# Fitting a minibinder to an exposed helix on a rhodanese-like domain

The chemical problem at this site was to cover a greasy surface while accommodating its polar border. The target, a rhodanese-like domain-containing protein from Vulcanococcus limneticus, presented a helix bearing leucine, isoleucine and phenylalanine, next to loops with backbone polar groups and acidic side chains. Burying hydrocarbon is generally favorable, but burying a polar group without a partner carries a cost.

Target sequence: MTFLPGPDHQQRVEAARRQIRELDTSAIKILLAFGTQLIDLRDAAAFAAAHIPGARRVEREVLLAQAASLLPEPDASVVLVSASGATSAIASLALQNLGYTAVVSLRGGLRQWSGPLQGERAAAT

Starting binder, 77 residues: MSEEEKKELKKLLKKLSPEKGKLFEDFMSYVREHRPPGFVSLEEKIEIAEFFLAADPERLKIVLAFVKRRIEKLEKQ

Predicted starting complex, target first:
């Protein structure tokens, strides 16, 4: 199955998770209430269907290639989210390696998010 | 109902360990010192207290540091 992550991917996720900060829904809700920015790494279709209110959608490769432009302050607080938390964990480590000191990944991704959602399917329900 | 929320907040604060209670008081004092009155709603105080009750100390430290950093940036605007 071409969509399943390979063993190398799983090893990178696990290594990243040992080196990054992960927070669950309850913690991220607090960060968002105080205005912490949130970047959603999922594709456009997933984002349009349902996303955390206020999120910016930025592809992982774009975020990493344009980090200095998109996140001009290395100490700015930012939350990264993905579908399962795997991509956002790897991206969090990559940002830390670029010198970003205040990056957090949503543990379990949007699959485990129990807070508010916005989007075509969220708004319709 | 503001009175019902005040009652709920009091119940949650009584459940906090002494260490978490001090952290909550210190955090709320920090917010009052650096932001206008009402910056944190009563509903939000309840959510924060619930988080303090459930969170392990490491996770609590991370969240408090991130919030303080955000408040500092708001002060510069």
């Amino acid at each position: 199955m071409t969509f399943l992550p390979g063993p190398d991917h799983q090893q990178r996720v696990e290594a990243a998770r040992r080196q990054i900060r992960e927070l669950d829904t309850s913690a991220i809700k607090i960060l968002l209430a105080f205005g912490t920015q949130l970047i959603d790494l999922r594709d456009a279709a997933a984002f349009a269907a349902a996303h955390i209110p206020g999120a910016r959608r930025v592809e992982r490769e774009v975020l990493l290639a344009q980090a200095a432009s998109l996140l001009p302050e290395p100490d700015a607080s930012v939350v990264l989210v993905s579908a399962s938390g795997a991509t956002s964990a790897i991206a969090s480590l990559a940002l830390q390696n670029l010198g970003y000191t205040a990056v957090v990944s949503l543990r379990g991704g949007l699959r485990q998010w129990s807070g508010p959602l916005q989007g075509e399917r969220a708004a319709a329900t | 109902m503001s009175e019902e929320e005040k009652k709920e907040l009091k119940k949650l604060l009584k459940k906090l360990s002494p260490e978490k209670g001090k952290l909550f008081e210190d955090f709320m004092s920090y917010v009052r010192e650096h932001r206008p009155p009402g910056f944190v709603s009563l509903e939000e105080k309840i959510e924060i207290a619930e988080f303090f009750l459930a969170a392990d100390p490491e996770r609590l430290k991370i969240v408090l540091a991130f919030v303080k950093r955000r408040i500092e940036k708001l002060e510069k605007q």

Nothing was tested at the bench, so all structures and effects on binding described here were computed predictions.

In the starting model, the binder's Phe27, Phe39, Val40, Ile48, Val67 and Ile71 surrounded target Phe34. Binder helix 3 lay against the target helix, while helix 4 ran from target Leu23 toward the loop carrying Glu73 and Asp75. Each mutant was compared with the template, meaning the best design up to that point.

## The Gly35 backbone and the surface around Leu31

R70K left predicted binding unchanged. Arg70, on binder helix 4, had rested against target Gly35 and hydrogen-bonded to its backbone, and lysine did both as well. A flexible side chain with a donor at its tip apparently sufficed. The starting design remained the template.

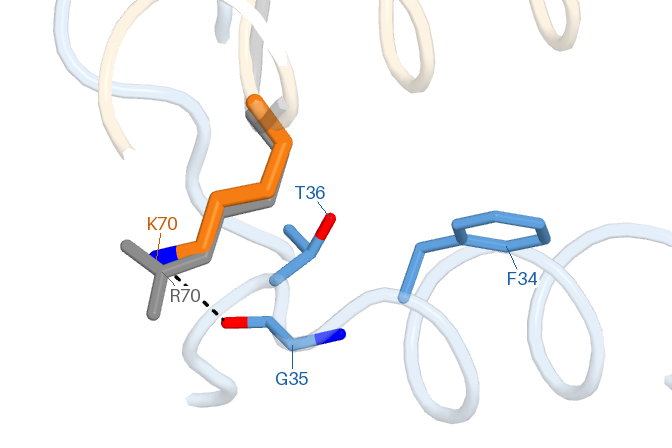
R70K beside target Phe34, Gly35 and Thr36, with the old side chain in gray, the new one in orange and target residues in blue. Throughout, dashed lines are the polar contacts of just the one model drawn; the discussion ignores those that don't recur across predictions.

With F66Y, predicted affinity again stayed level. Phe66, also on helix 4, had touched target Arg21, Leu31, Ser77, Ala102, Val103 and Val104. Tyrosine kept most of that footprint, lost Val103 and made a hydrogen bond involving the backbone at target Ser77. Elsewhere, binder Ile62 left target Leu23, and binder Lys73 lost its salt bridge to target Glu73. Gains and losses may have cancelled, and the mutation was not kept.

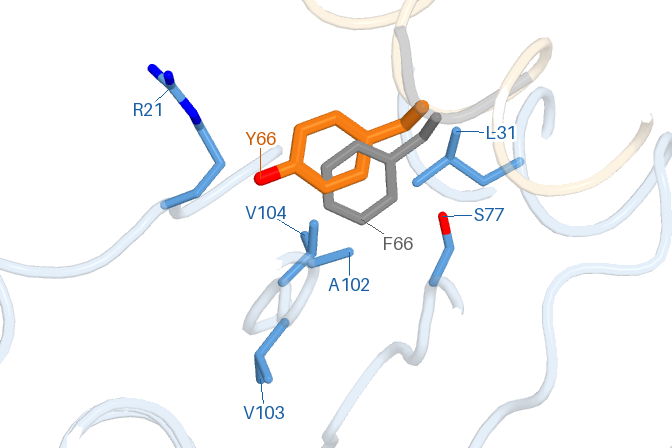
F66Y among target Arg21, Leu31, Ser77, Ala102, Val103 and Val104.

V63T made no appreciable difference to predicted binding. Val63 of helix 4 had met target Leu23, Ala27, Ile30 and Leu31, whereas threonine touched only Ile30 and Leu31. Its similar size and branching probably let it fill the space adequately despite the hydroxyl. The template kept valine.

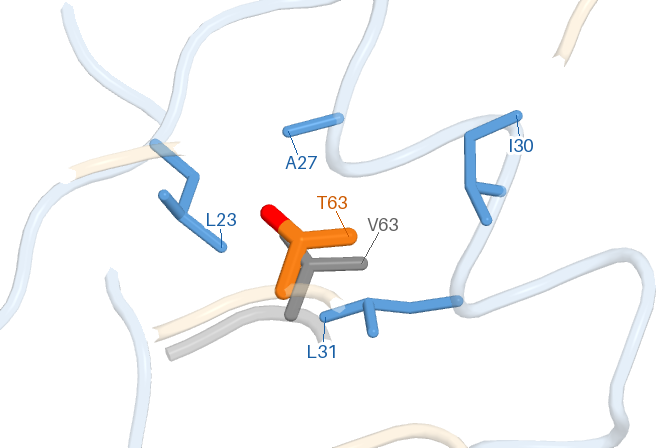
V63T facing target Leu23, Ala27, Ile30 and Leu31.

## The rim of Phe34

The modelled interface deteriorated severely with F27N+L74P. Phe27, on binder helix 2, had lain against target Phe34, which Leu74 on helix 4 only grazed. The mutant could not be placed reliably on the target, so there were no new contacts to interpret. Asparagine removed a hydrophobic ring and proline could have disrupted helix 4, but their effects could not be separated. Both were discarded.

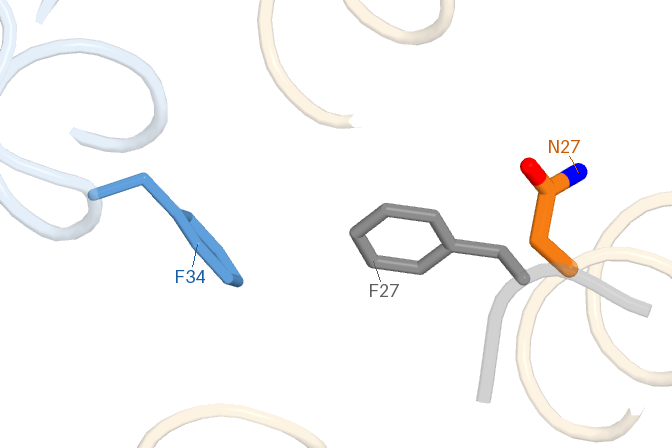
F27N shown with target Phe34.

V40Y+R70Y was expected to reduce affinity. Binder loop residue Val40 had touched target Phe34, but Tyr40 found no stable partner. Tyr70 leaned on target Phe34 and Gly35 without the backbone hydrogen bond. Binder Ile48 also lost target Phe34, and binder Phe66 lost target Arg21 and Val103. A new salt bridge from binder Glu47 to target Lys29 evidently did not compensate, and the pair was dropped.

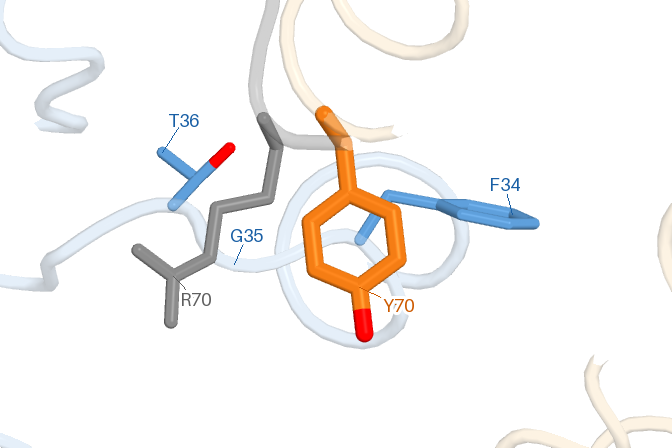
R70Y next to target Phe34, Gly35 and Thr36.

Predicted affinity also fell with R70F alone. Like tyrosine, phenylalanine contacted target Phe34 and Gly35 but gave up the hydrogen bond. Together with the neutral lysine substitution, this suggested that a donor reaching the Gly35 backbone was worth more than extra aromatic contact. Arg70 stayed in the template.

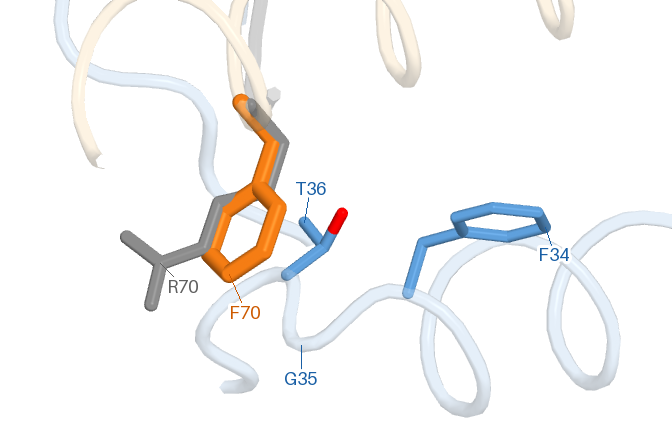
R70F next to target Phe34, Gly35 and Thr36.

## Helix 4 and its neighbors

F66I improved predicted binding. The broad footprint of binder Phe66, stretching from target Arg21 to Val104, shrank to an isoleucine contact with target Leu31 alone. The contacts did not explain the gain. One possibility was that either aromatic ring, phenylalanine or tyrosine, was slightly too bulky for helix 4 to settle comfortably. This mutant became the template.

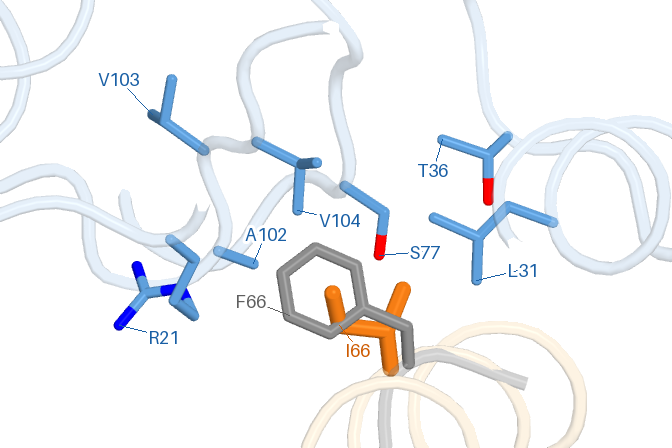
F66I with target Leu31 and nearby Arg21, Ser77, Ala102 and Val104.

Predicted binding was reduced by R69F. In the template, Arg69 of helix 4 had lain against target Asp75 and Ala102, while phenylalanine retained only Asp75. Replacing a cation with a nonpolar ring beside a carboxylate was a plausible cause, and the mutation was set aside.

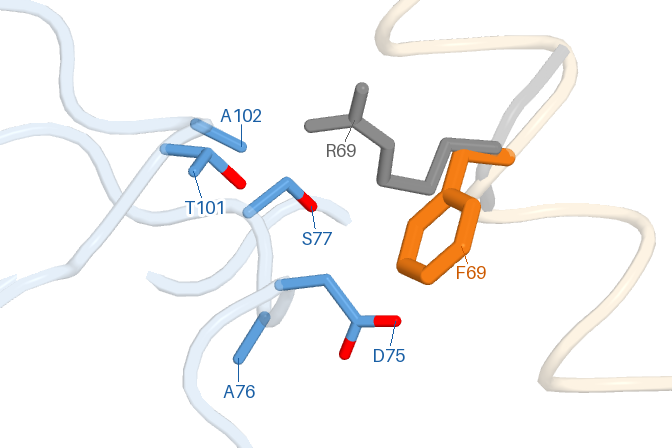
R69F near target Asp75, Ala76, Ser77 and Ala102.

The modelled interface improved with E44Q+I71T. On binder helix 3, Gln44 merely brushed target Ala33, as Glu44 had. On helix 4, Thr71 no longer made the contact that Ile71 had made with target Phe34, and binder Ile48 also left that ring. Meanwhile, binder Arg35 gained a hydrogen bond to the target Phe34 backbone, and binder Glu47 paired with target Lys29.

The benefit may have come from a small repositioning that allowed these polar contacts, although the same salt bridge had not rescued V40Y+R70Y. Neither mutation could be credited separately, and both entered the template.

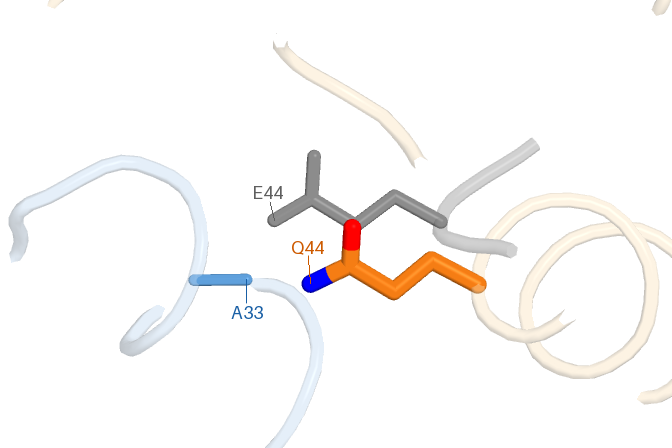
E44Q beside target Ala33.

## Helix 1 and the charged edges

K15G had no evident effect on predicted affinity. Neither lysine nor glycine at this position on binder helix 1 made a lasting target contact. Glycine generally destabilizes helices, but no penalty showed here. The template was left alone.

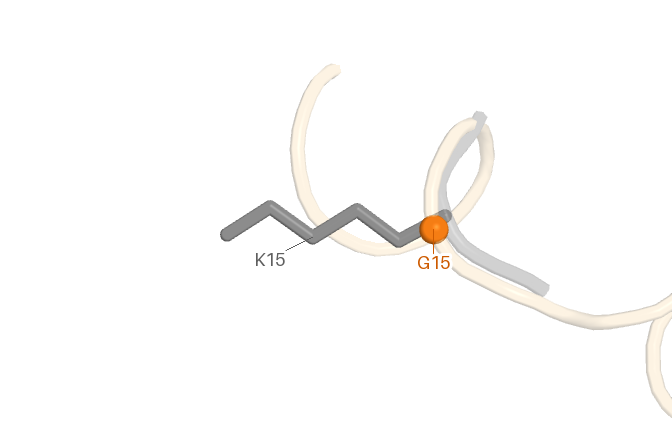
K15G, with no target residue close enough to be drawn.

Predicted affinity fell sharply with E47P+K73M. Proline at binder position 47 lost the salt bridge to target Lys29 and may have distorted helix 3. On helix 4, Met73 touched target Glu73 and Ala76 but could not replace the salt bridges from binder Lys73 to target Glu73 and Asp75. The hydrogen bond from binder Arg35 also disappeared, as did the contact between binder Ile48 and target Ile30. Lost charge pairing and a disturbed helix were both credible explanations, and neither mutation was retained.

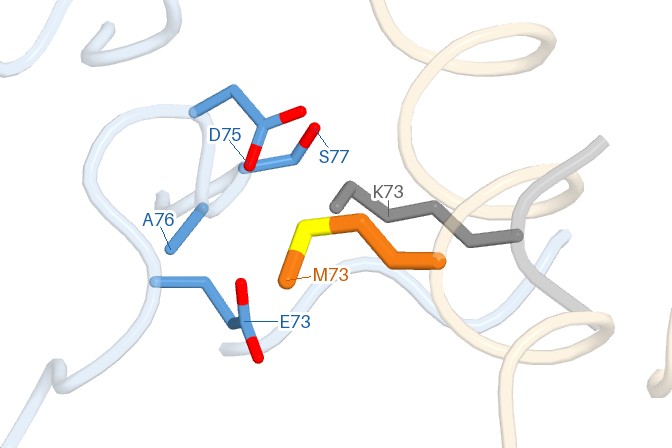
K73M facing target Glu73, Asp75, Ala76 and Ser77.

## The face of the target helix

F51I+V63Y was expected to reduce affinity drastically. Phe51 on binder helix 3 had covered target Ser26, Ala27 and Ile30, while Val63 on helix 4 met target Leu23, Ala27, Ile30 and Leu31. The mutant had no dependable binding orientation. Since threonine had been tolerated at position 63, the much larger tyrosine may have crowded the helix face, but losing the Phe51 ring could have mattered as much. The template kept both original residues.

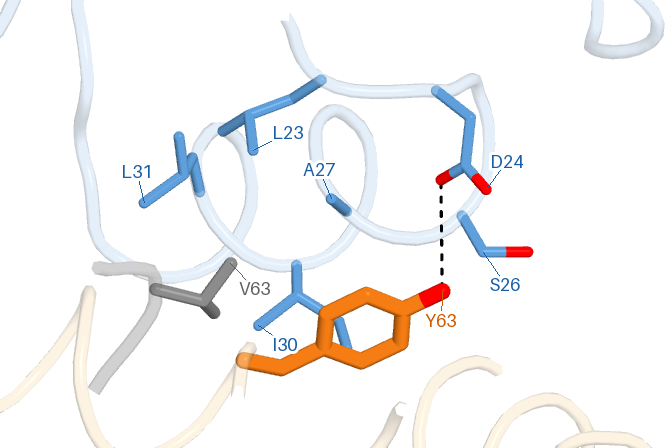
V63Y against target Leu23, Ala27, Ile30 and Leu31.

## The target loops and the binder's periphery

With R69K, predicted binding held steady. Binder Arg69 formed a salt bridge with target Asp75 in the current template, whereas lysine only skimmed that residue. Given the penalty for phenylalanine, a positive or polar side chain seemed to matter more than that particular salt bridge. Arginine was retained.

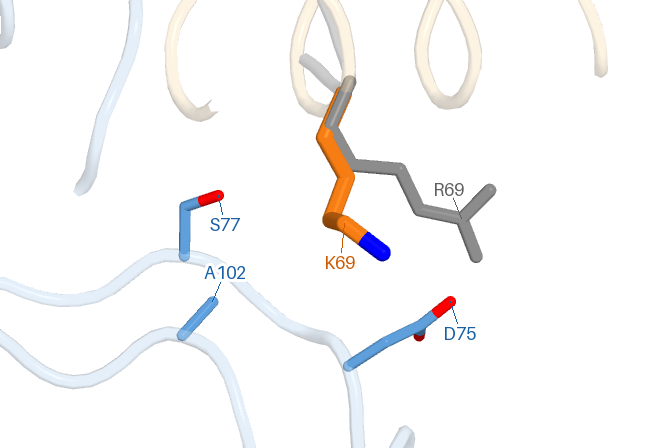
R69K near target Asp75, Ser77 and Ala102.

F39I+R70Q left the modelled interface about as good as before. In the binder loop, Ile39 lost the contact that Phe39 had made with target Phe34. Gln70 preserved the hydrogen bond to the target Gly35 backbone while resting against target Ser77 instead of Gly35. Binder Val63 also lost target Leu23. Both mutations may have been neutral, or one may have offset the other, and the pair was not adopted.

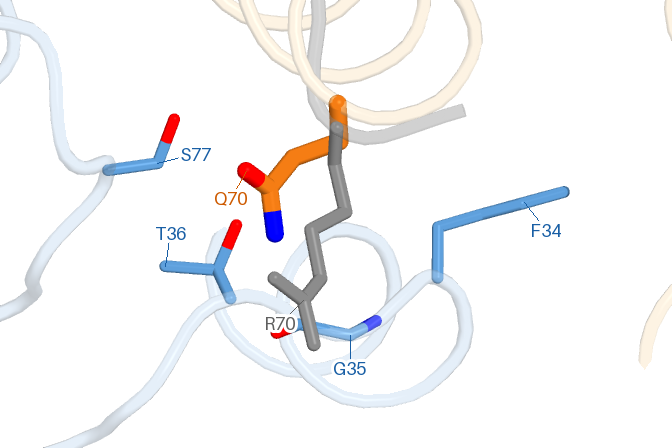
R70Q with target Phe34, Gly35, Thr36 and Ser77.

Predicted affinity rose with V67S+R70Q. Ser67 on helix 4 still touched target Phe34, as valine had, and Gln70 kept both the contact and the backbone hydrogen bond with target Gly35. Such similar contacts offered no clear explanation, though smaller side chains might have allowed a closer fit. R70Q had been accompanied by F39I in the previous mutant, so the comparison did not isolate V67S. Both mutations were carried into the template.

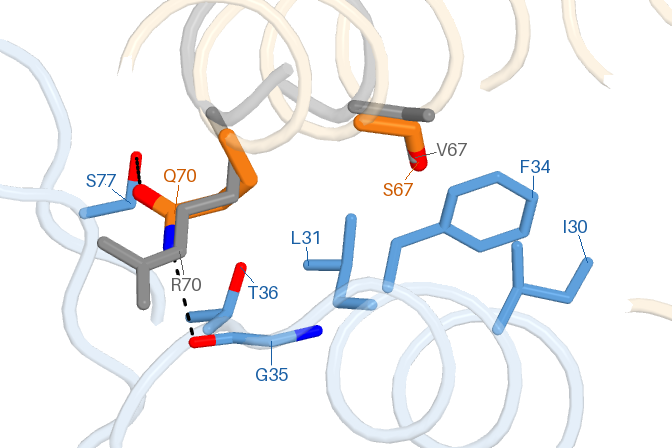
V67S+R70Q near target Ile30, Leu31, Phe34 and Gly35.

K11E+L13V did not shift predicted binding appreciably. Both positions lay on binder helix 1 and had no persistent target contact before or after mutation, consistent with that helix playing little direct part in the interface. The template did not change.

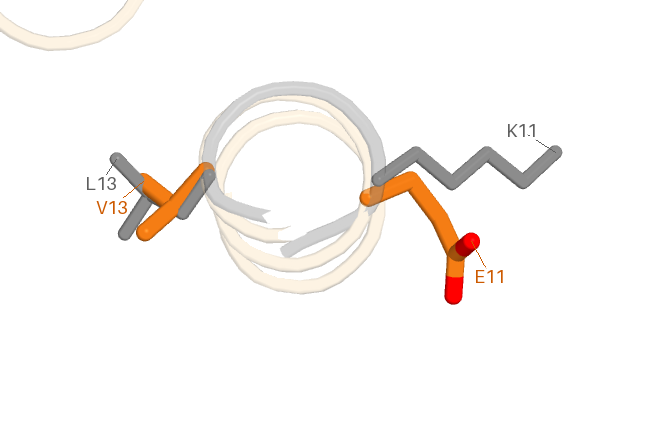
K11E+L13V, with no target residue near enough to be shown.

## The assembled interface

The best design carried E44Q+F66I+V67S+R70Q+I71T. Its interface was modelled with confidence, and its predicted binding was greatly improved over the start.

Final binder: MSEEEKKELKKLLKKLSPEKGKLFEDFMSYVREHRPPGFVSLEQKIEIAEFFLAADPERLKIVLAISKRQTEKLEKQ

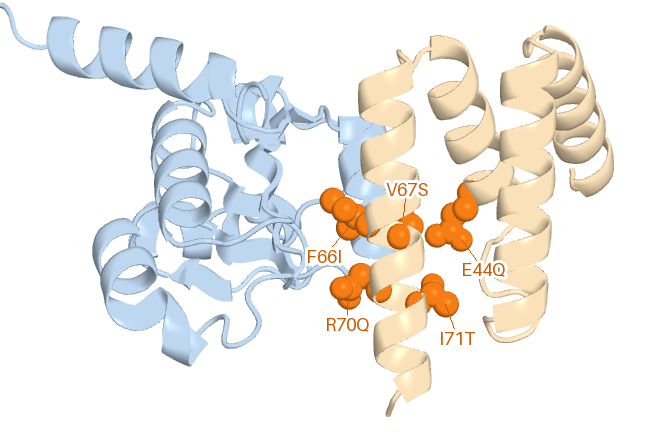
The whole final complex, with the target in pale blue, the binder in pale orange and side chains that differ from the start as orange spheres.

The predictions favored hydrophobic cover for the target helix. Binder Phe27, Val31, Phe39 and Val40 gathered around target Phe34, with the small Ser67 alongside. Binder Ile48, Phe51 and Val63 covered target Ile30, and Val63 and Ile66 met target Leu31. Position 66 did better with a branched aliphatic side chain than with a ring, and position 63 tolerated a small branched residue, whether valine or threonine.

Around that core, the predictions favored polar partners. Binder position 70 was best served by a flexible donor to the target Gly35 backbone, whether glutamine, arginine or lysine, and position 69 by arginine or lysine near target Asp75. The best model also had binder Arg35 bonded to the target Phe34 backbone, binder Glu47 paired with target Lys29, and binder Lys73 paired with target Glu73 and Asp75.

The clearest things to avoid were aromatic side chains at binder positions 69 and 70. Helical prolines, loss of the Lys73 charge, tyrosine at 40 or 63, and removal of Phe27 or Phe51 were also suspect, though each appeared only alongside another mutation. Overall, the predictions favored a compact hydrophobic center with satisfied polar edges over simply touching more of the target.